# Substitutions in a minibinder against a Devosia glycosyltransferase

Our target is a glycosyltransferase, or possibly one domain of it, from an unclassified Devosia.

Target sequence: MILVTVGSLLPFDRLITLMDDWAARHPQIKVFAQIGSGRYVPRHMQFLRMEENDAFLLRLERASLVVAHAGIGTILDATALGKPMVLVPRRAEWGEHTTDHQSQTARTLLGRPGIAICDRVSDISRCIRDVTGATSRQDGFSNAAPADFIARLRTALLA

Starting binder: MSEEIREAAEEGEEVMEQAFDEAEERGMSEEEEDEYLRSVFDAAEAQFRELVREYLRERRRRQ

Backbone model:
């Protein structure tokens, strides 16, 4: 399962529409989205707006991949639970945040195993492939996500 | 316990916001700022990871 989250307060319809389009093209992959206060209603993935922190942590623990805004709290949660991540930074120029601190945060994470930064909507499939590729191409056999999930995801992305 | 994790994540956000402000006030170059922010994030992550490990241990003891 891929978990999509925009964090707790600000809408992020750009991320939600991006992942809804992706889910439409990959119906064999389960996607669940926390959409917050956004106006776009997904048509190709399951979603909710908000949930209690305990419920969110359980959902995050069950996730094989996280696609999220580049908020520090979200990043800390996912990395502490060993989840591969695709980060889509909010942009101040598009009214998504008051600053570009998410882009600066994402830049500090460049090169970390299991994290990809998706600055453009056209890059989402590449970013997902990159994080699954990194975990499966390490020397030795260590893997951040279940091997069968990664194999299914790679097949879907190459099709 | 999950409330403590949420509070720690919020504290990590505050620490990073202060680091952004500090880098700007000091007039750091882009390279200096990136290195500084990375060091602050690494410290926050290490502290946060320990808290999450304790949460998982406590939850396993309960069921």
């Amino acid at each position: 399962m891929i978990l999509v989250t925009v964090g707790s307060l600000l809408p992020f319809d750009r991320l939600i529409t991006l992942m809804d389009d992706w889910a439409a093209r990959h119906p064999q992959i389960k996607v669940f989205a926390q959409i917050g206060s956004g106006r776009y209603v997904p048509r190709h993935m399951q979603f909710l707006r908000m949930e209690e922190n305990d419920a969110f942590l359980l959902r995050l623990e069950r996730a094989s991949l996280v696609v999220a805004h580049a908020g520090i709290g979200t990043i800390l949660d996912a990395t502490a639970l060993g989840k591969p991540m695709v980060l889509v930074p909010r942009r101040a120029e598009w009214g998504e945040h008051t600053t570009d601190h998410q882009s600066q945060t994402a830049r500090t994470l460049l090169g970390r195993p299991g994290i990809a930064i998706c600055d453009r909507v056209s890059d989402i499939s590449r970013c997902i492939r990159d994080v699954t590729g990194a975990t499966s191409r390490q020397d030795g056999f260590s893997n951040a996500a279940p091997a069968d999930f990664i194999a299914r995801l790679r097949t879907a992305l190459l099709a | 316990m999950s409330e403590e994790i949420r509070e720690a994540a919020e504290e990590g956000e505050e620490v990073m916001e202060q680091a952004f402000d500090e880098a700007e006030e000091r007039g750091m170059s882009e390279e200096e700022e990136d290195e500084y922010l990375r060091s602050v994030f690494d410290a926050a992550e290490a502290q946060f990871r320990e808290l999450v490990r304790e949460y998982l241990r406590e939850r396993r003891r309960r069921q």

All the structures here are computer models, and every effect on binding is predicted from them, not measured.

## Step 1: F41P

We begin with F41P in the binder's second helix, and the predicted effect is strongly negative. The phenylalanine lies against target residues I72, I75, L76, L109 and R112, a largely hydrophobic patch. With proline, the model cannot place the binder reliably. Proline removes the ring and disrupts helical hydrogen bonding, and either could be responsible. The starting design remains our incumbent, the best so far.

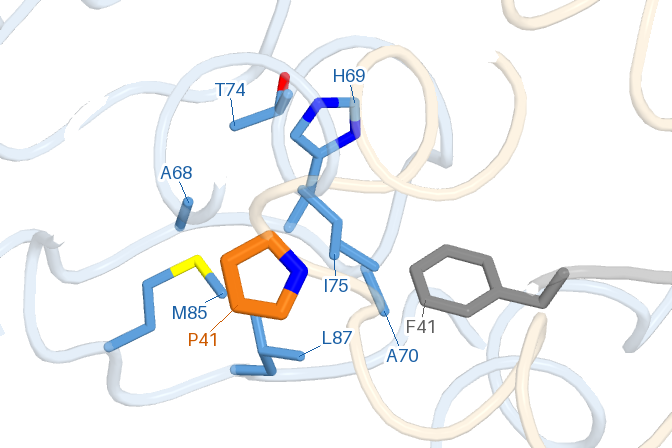
F41P is shown with the variant laid onto the earlier pose, the old side chain in gray, the new one in orange, and target residues including H69, T74 and I75 in blue. Dashes in these pictures mark polar contacts in a single prediction; the description keeps to bonds found in a majority of the models.

## Step 2: G12S/E17Y

G12S/E17Y, both in the first helix, is predicted to be advantageous. Binder position 12 only grazes the target's I72 and L76, before and after. At position 17, a hydrogen bond to target H101 gives way to tyrosine packing against it. Elsewhere, binder F20 and Y55 pick up target T105 and L57, respectively, while binder E13 and E33 lose hydrogen bonds and F41 leaves target I72.

Tyrosine may make a good partner for the histidine ring, and serine suits a helix better than glycine does, but we cannot divide the credit. Both enter the incumbent.

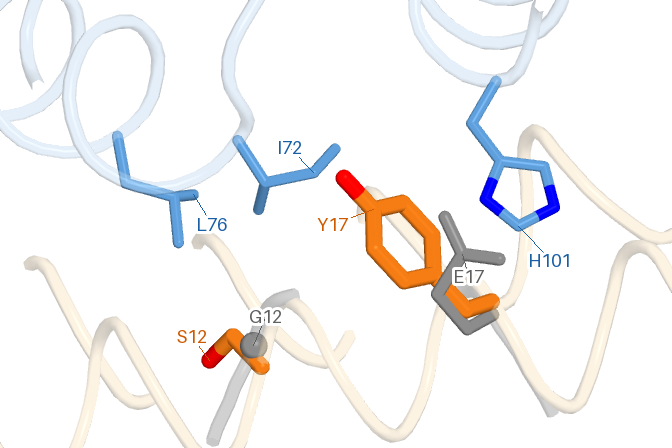
G12S/E17Y is shown near target I72, L76 and H101, with the old binder laid onto the new pose.

## Step 3: L37Q/F41I

The pair L37Q/F41I scores far below the incumbent. In the second helix, binder L37 rests on target T108, and F41 covers target I75, L76, L109 and R112. The variant has no dependable pose from which to read new contacts. Glutamine is polar and isoleucine has less reach than phenylalanine, so either might weaken this nonpolar face. We keep neither.

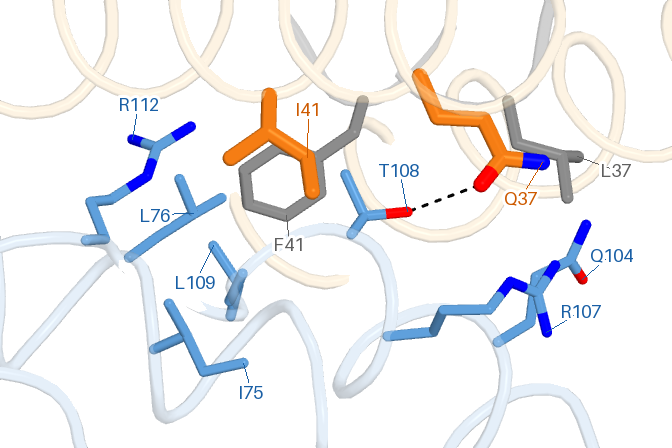
L37Q/F41I is shown with target residues including I75, L76, T108, L109 and R112.

## Step 4: F48W

F48W is predicted to be severely damaging. Farther along the second helix, the binder's phenylalanine sits against target L76, D77 and A80. With tryptophan, the binder's placement becomes uncertain. A plausible reading is that the double ring is too bulky for this stretch of target helix. The incumbent stands.

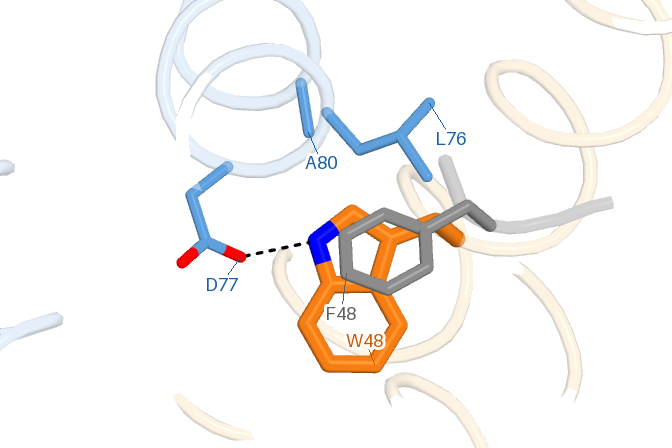
F48W is shown beside target L76, D77 and A80.

## Step 5: F20M

Back in the first helix, F20M is predicted to be beneficial. Methionine touches the same target residues as phenylalanine: H101, Q104 and T105. The binder's E33 also recovers its hydrogen bond to target Q104. We can infer that a flexible, nonpolar chain fits among these polar groups more comfortably than a rigid ring. M20 is carried forward.

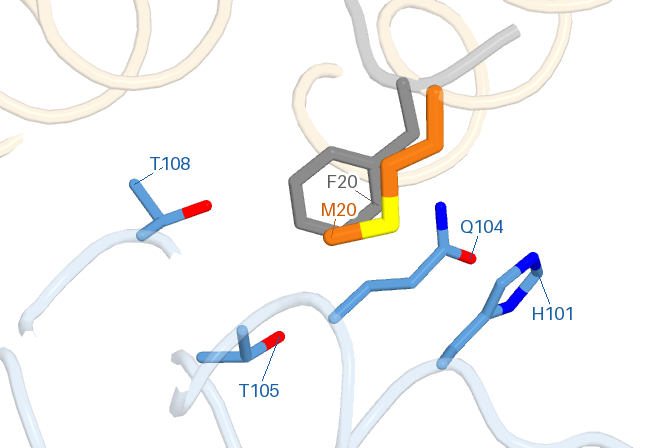
F20M is shown with target H101, Q104, T105 and T108.

## Step 6: S12V/E45L

For S12V/E45L, the predicted effect is strongly negative. Binder position 12 goes from brushing target I72 and L76 to packing on L76. In the second helix, binder E45 lies against target L76 and T79, whereas leucine retains only T79. The pose moves, and binder S2 loses contacts with target N53 and D54.

Valine may wedge the binder out of place, or the missing glutamate charge may matter. The pair does not tell us which, and both are dropped.

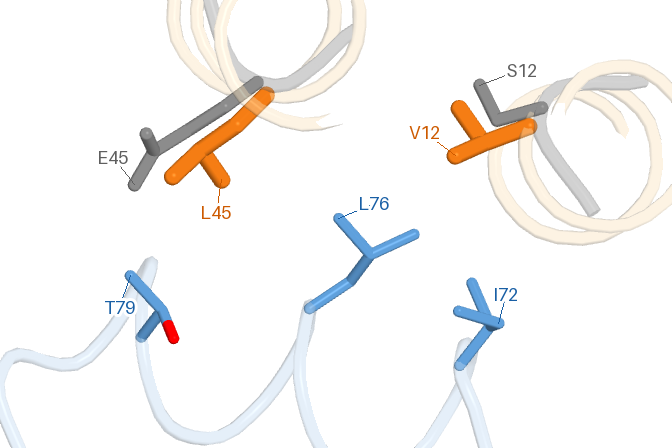
S12V/E45L is shown near target I72, L76 and T79, with the old binder laid onto the new pose.

## Step 7: M16D

M16D, in the first helix, is predicted to be highly deleterious. The methionine packs against target I72. Aspartate still touches it and adds a hydrogen bond to target T105. Binder E13 and Y17 gain hydrogen bonds too, while packing along the second helix rearranges.

Why would new hydrogen bonds not help? Probably because pressing a charge against isoleucine strips it of water, at a cost those bonds cannot repay. We retain M16.

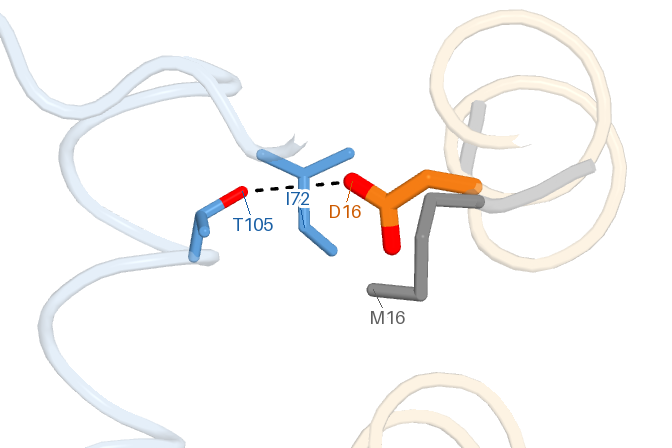
M16D is shown beside target I72 and T105, with the old binder laid onto the new pose.

## Step 8: F48W

F48W, now in the M20 background, scores far below the incumbent. Binder F48 here contacts target L76 and D77, and tryptophan again leaves the model without a trustworthy pose. Seeing this in both backgrounds supports the idea of limited room at this position. The substitution is discarded.

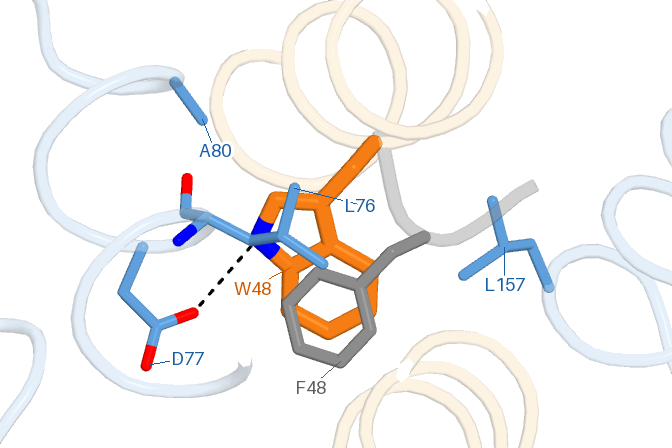
F48W is shown with target L76, D77, A80 and L157.

## Step 9: V52K

V52K is predicted to be very damaging. The binder's valine, in the second helix, nestles against target A80 and L81. Lysine keeps those contacts and forms a salt bridge with target D77, while binder S2 loses its packing on target N53. An exposed salt bridge often contributes little, and a long, charged chain may be a poor substitute for a compact hydrophobic one here. V52 stays.

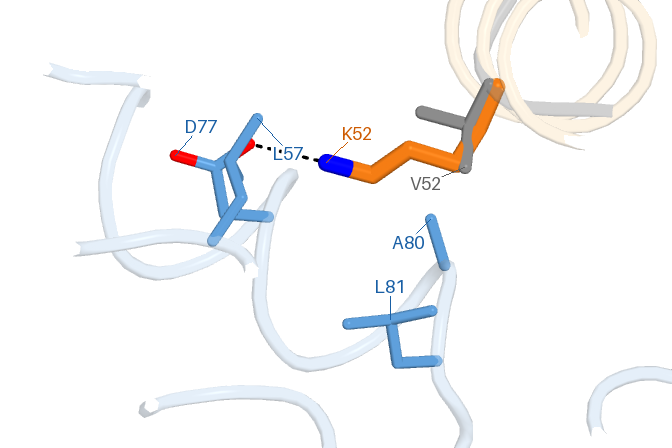
V52K is shown with target L57, D77, A80 and L81, with the old binder laid onto the new pose.

## Step 10: E22Y

With E22Y, the predicted effect is negative. Neither side chain at this first-helix position makes a lasting contact with the target. Even so, the pose shifts and binder R6 comes away from target N53. The local contacts do not explain this result, and the incumbent is unchanged.

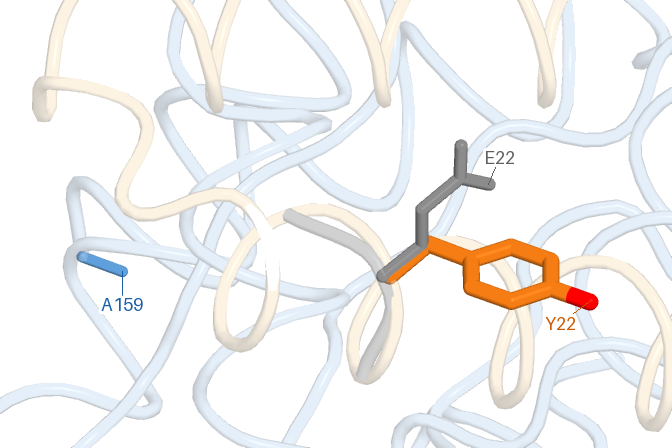
E22Y is shown with target A159.

## Step 11: V15A

V15A is predicted to be tolerated, scoring about level with the incumbent. Neither valine nor alanine engages the target consistently from this spot in the first helix, so trimming the side chain presumably costs the interface little. With no clear gain, we keep valine.

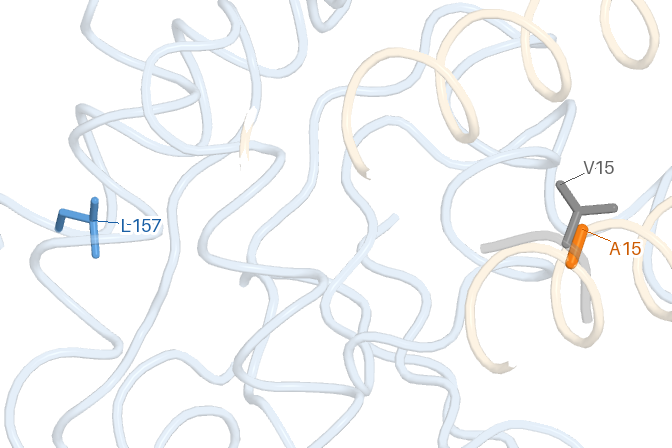
V15A is shown with target L157.

## Step 12: M20H

M20H scores well below the incumbent, a large predicted loss. Binder M20 packs against target H101, Q104 and T105. Histidine packs against H101 and Q104 and hydrogen-bonds to Q104 and T105, but the pose changes and binder R6 loses target N53.

Both rings tried here, phenylalanine and histidine, trail methionine. That suggests the site values flexible nonpolar packing, even though its surroundings are polar. M20 remains.

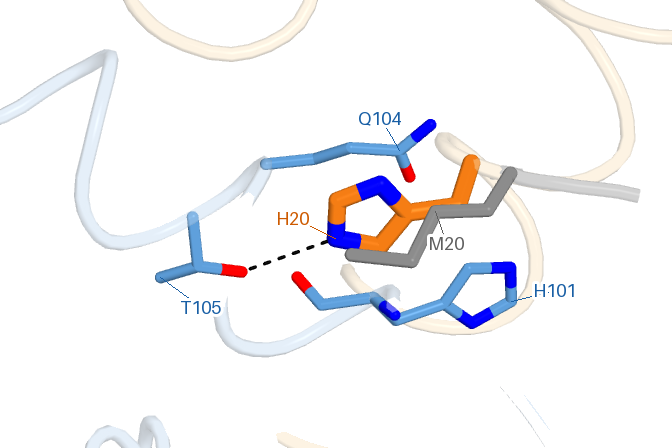
M20H is shown beside target H101, Q104 and T105.

## Step 13: F41W

F41W is predicted to be deleterious. Like the binder's phenylalanine, tryptophan covers target I75, L76 and L109, but it reaches I72 and gives up R112. Binder R6 also loses its packing on target N53. The patch appears able to hold a larger ring, though perhaps with a less favorable fit in this background. We stay with F41.

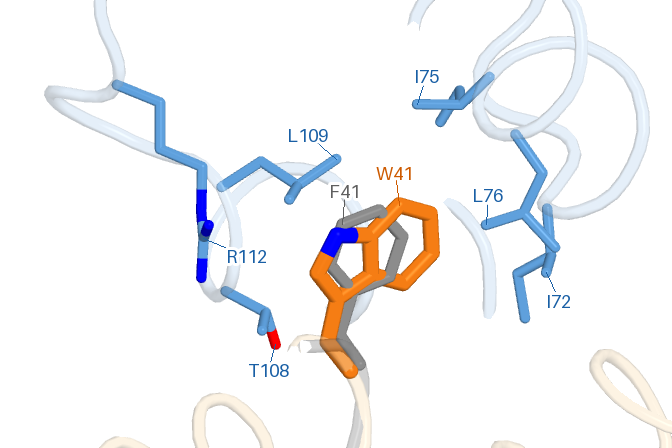
F41W is shown with target I72, I75, L76, T108, L109 and R112.

## Step 14: R49K/V52A

The predicted effect of R49K/V52A, both in the second helix, is strongly negative. Binder R49 only skims target T79 and A80, and lysine instead contacts target L157. Alanine at binder position 52 loses the valine's hold on target A80 and L81. Binder S2 also loses packing on target N53, and binder Y55 its hydrogen bond to target D54.

Lost hydrophobic packing at position 52 is a reasonable suspect, although the pair does not isolate it. Neither substitution is kept.

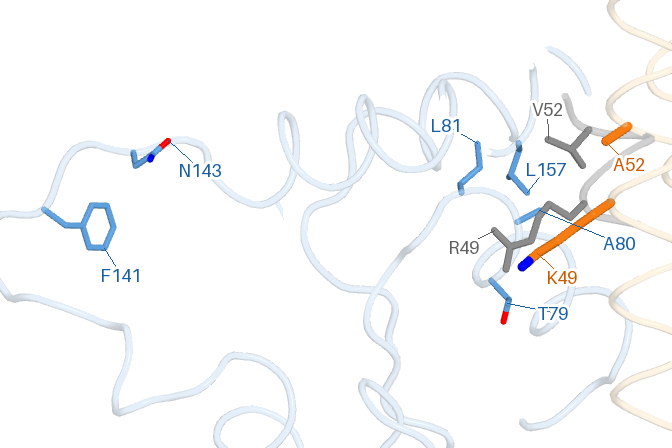
R49K/V52A is shown with target residues including T79, A80, L81 and L157.

## Step 15: F48H

F48H is predicted to be highly advantageous. The binder's phenylalanine packs against target L76 and D77. Histidine preserves the L76 contact and hydrogen-bonds to D77. Binder A44 takes over from E45 against target L76, and binder R6 leaves target N53.

This site pairs a hydrophobic side chain with an acidic one, and a small ring that can donate a hydrogen bond plausibly satisfies both. That also fits the trouble with bulky tryptophan. H48 joins the incumbent.

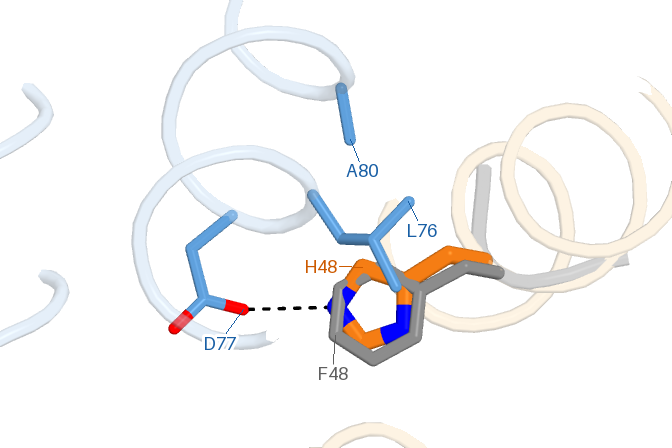
F48H is shown beside target L76, D77 and A80.

## Step 16: F41W

With H48 in place, F41W is predicted to be neutral. Tryptophan again trades target R112 for I72 while keeping I75, L76 and L109. Binder Y17 gains target I72, binder A44 loses target L76, and binder S2 loses hydrogen bonds to target N53 and D54.

The ring's own contacts match those in step 13, so they do not explain the milder outcome. The cost seems to depend on the background. Tryptophan offers no clear gain, and F41 stays.

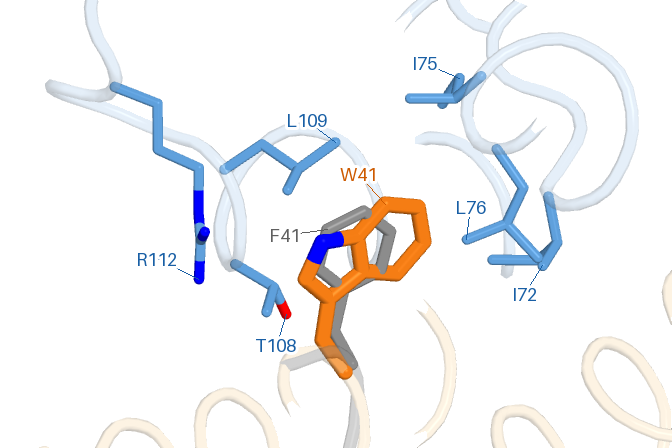
F41W in the H48 background is shown with target I72, I75, L76, T108, L109 and R112.

## Step 17: I5V/R49K

I5V/R49K scores about the same as the incumbent. In the first helix, binder I5 lightly touches target N53, L57 and D77, and valine just reaches the latter two. Lysine at binder position 49 firms up a marginal contact with target A80. Binder R6 and A9 gain packing on target N53 and G73, respectively, while binder S2 loses a hydrogen bond to target N53.

These conservative substitutions appear tolerated together, which adds to our suspicion of V52A in step 14 without proving it. Neither is adopted.

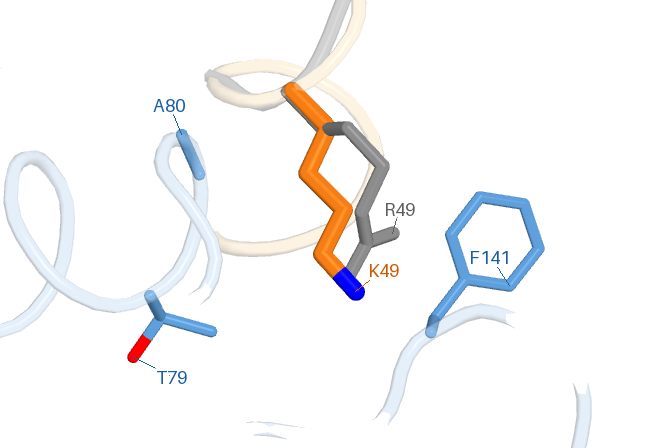
R49K is shown with target T79, A80 and F141.

## The resulting design

The best design carries G12S/E17Y/F20M/F48H. It scores far above the starting binder, and its interface is modelled with confidence.

Final binder: MSEEIREAAEESEEVMYQAMDEAEERGMSEEEEDEYLRSVFDAAEAQHRELVREYLRERRRRQ

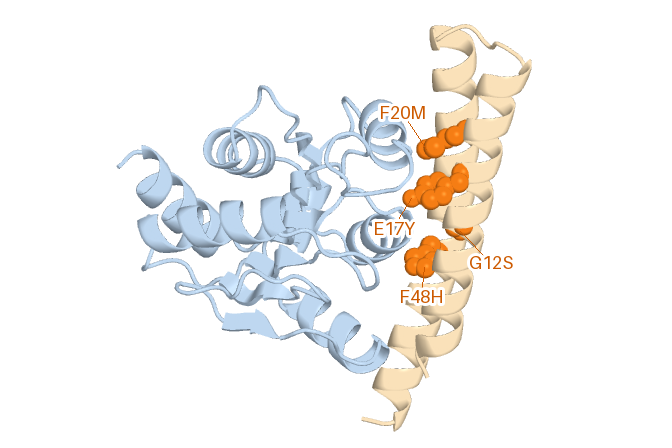
The whole final complex is shown with the target in pale blue, the binder in pale orange, and side chains that differ from the start as orange spheres.

## What this target wants

Along the binder's second helix, the predictions favor an aromatic residue at position 41 over target I75, L76 and L109, with phenylalanine the most dependable of those tried. At 48, they favor histidine, which can both pack on target L76 and hydrogen-bond to target D77. At 52, they favor valine, compact and hydrophobic, against target A80 and L81.

In the first helix, they favor methionine at 16 against target I72, and at 20 against target H101, Q104 and T105. Y17, resting on target H101, is favored together with S12.

Polar contacts surround this core in the model. Binder S2 hydrogen-bonds to target N53 and D54, and salt bridges join binder D34 to target R107, binder D42 and E45 to target R112, and binder R59 to target E61. None of these was tested alone.

The predictions argue against proline at 41, tryptophan at 48, aspartate at 16, histidine at 20 and lysine at 52. Those last three all add a hydrogen bond or salt bridge and still score far lower. The models seem to favor a polar group where it meets a partner and also suits the packing around it, as histidine does at 48.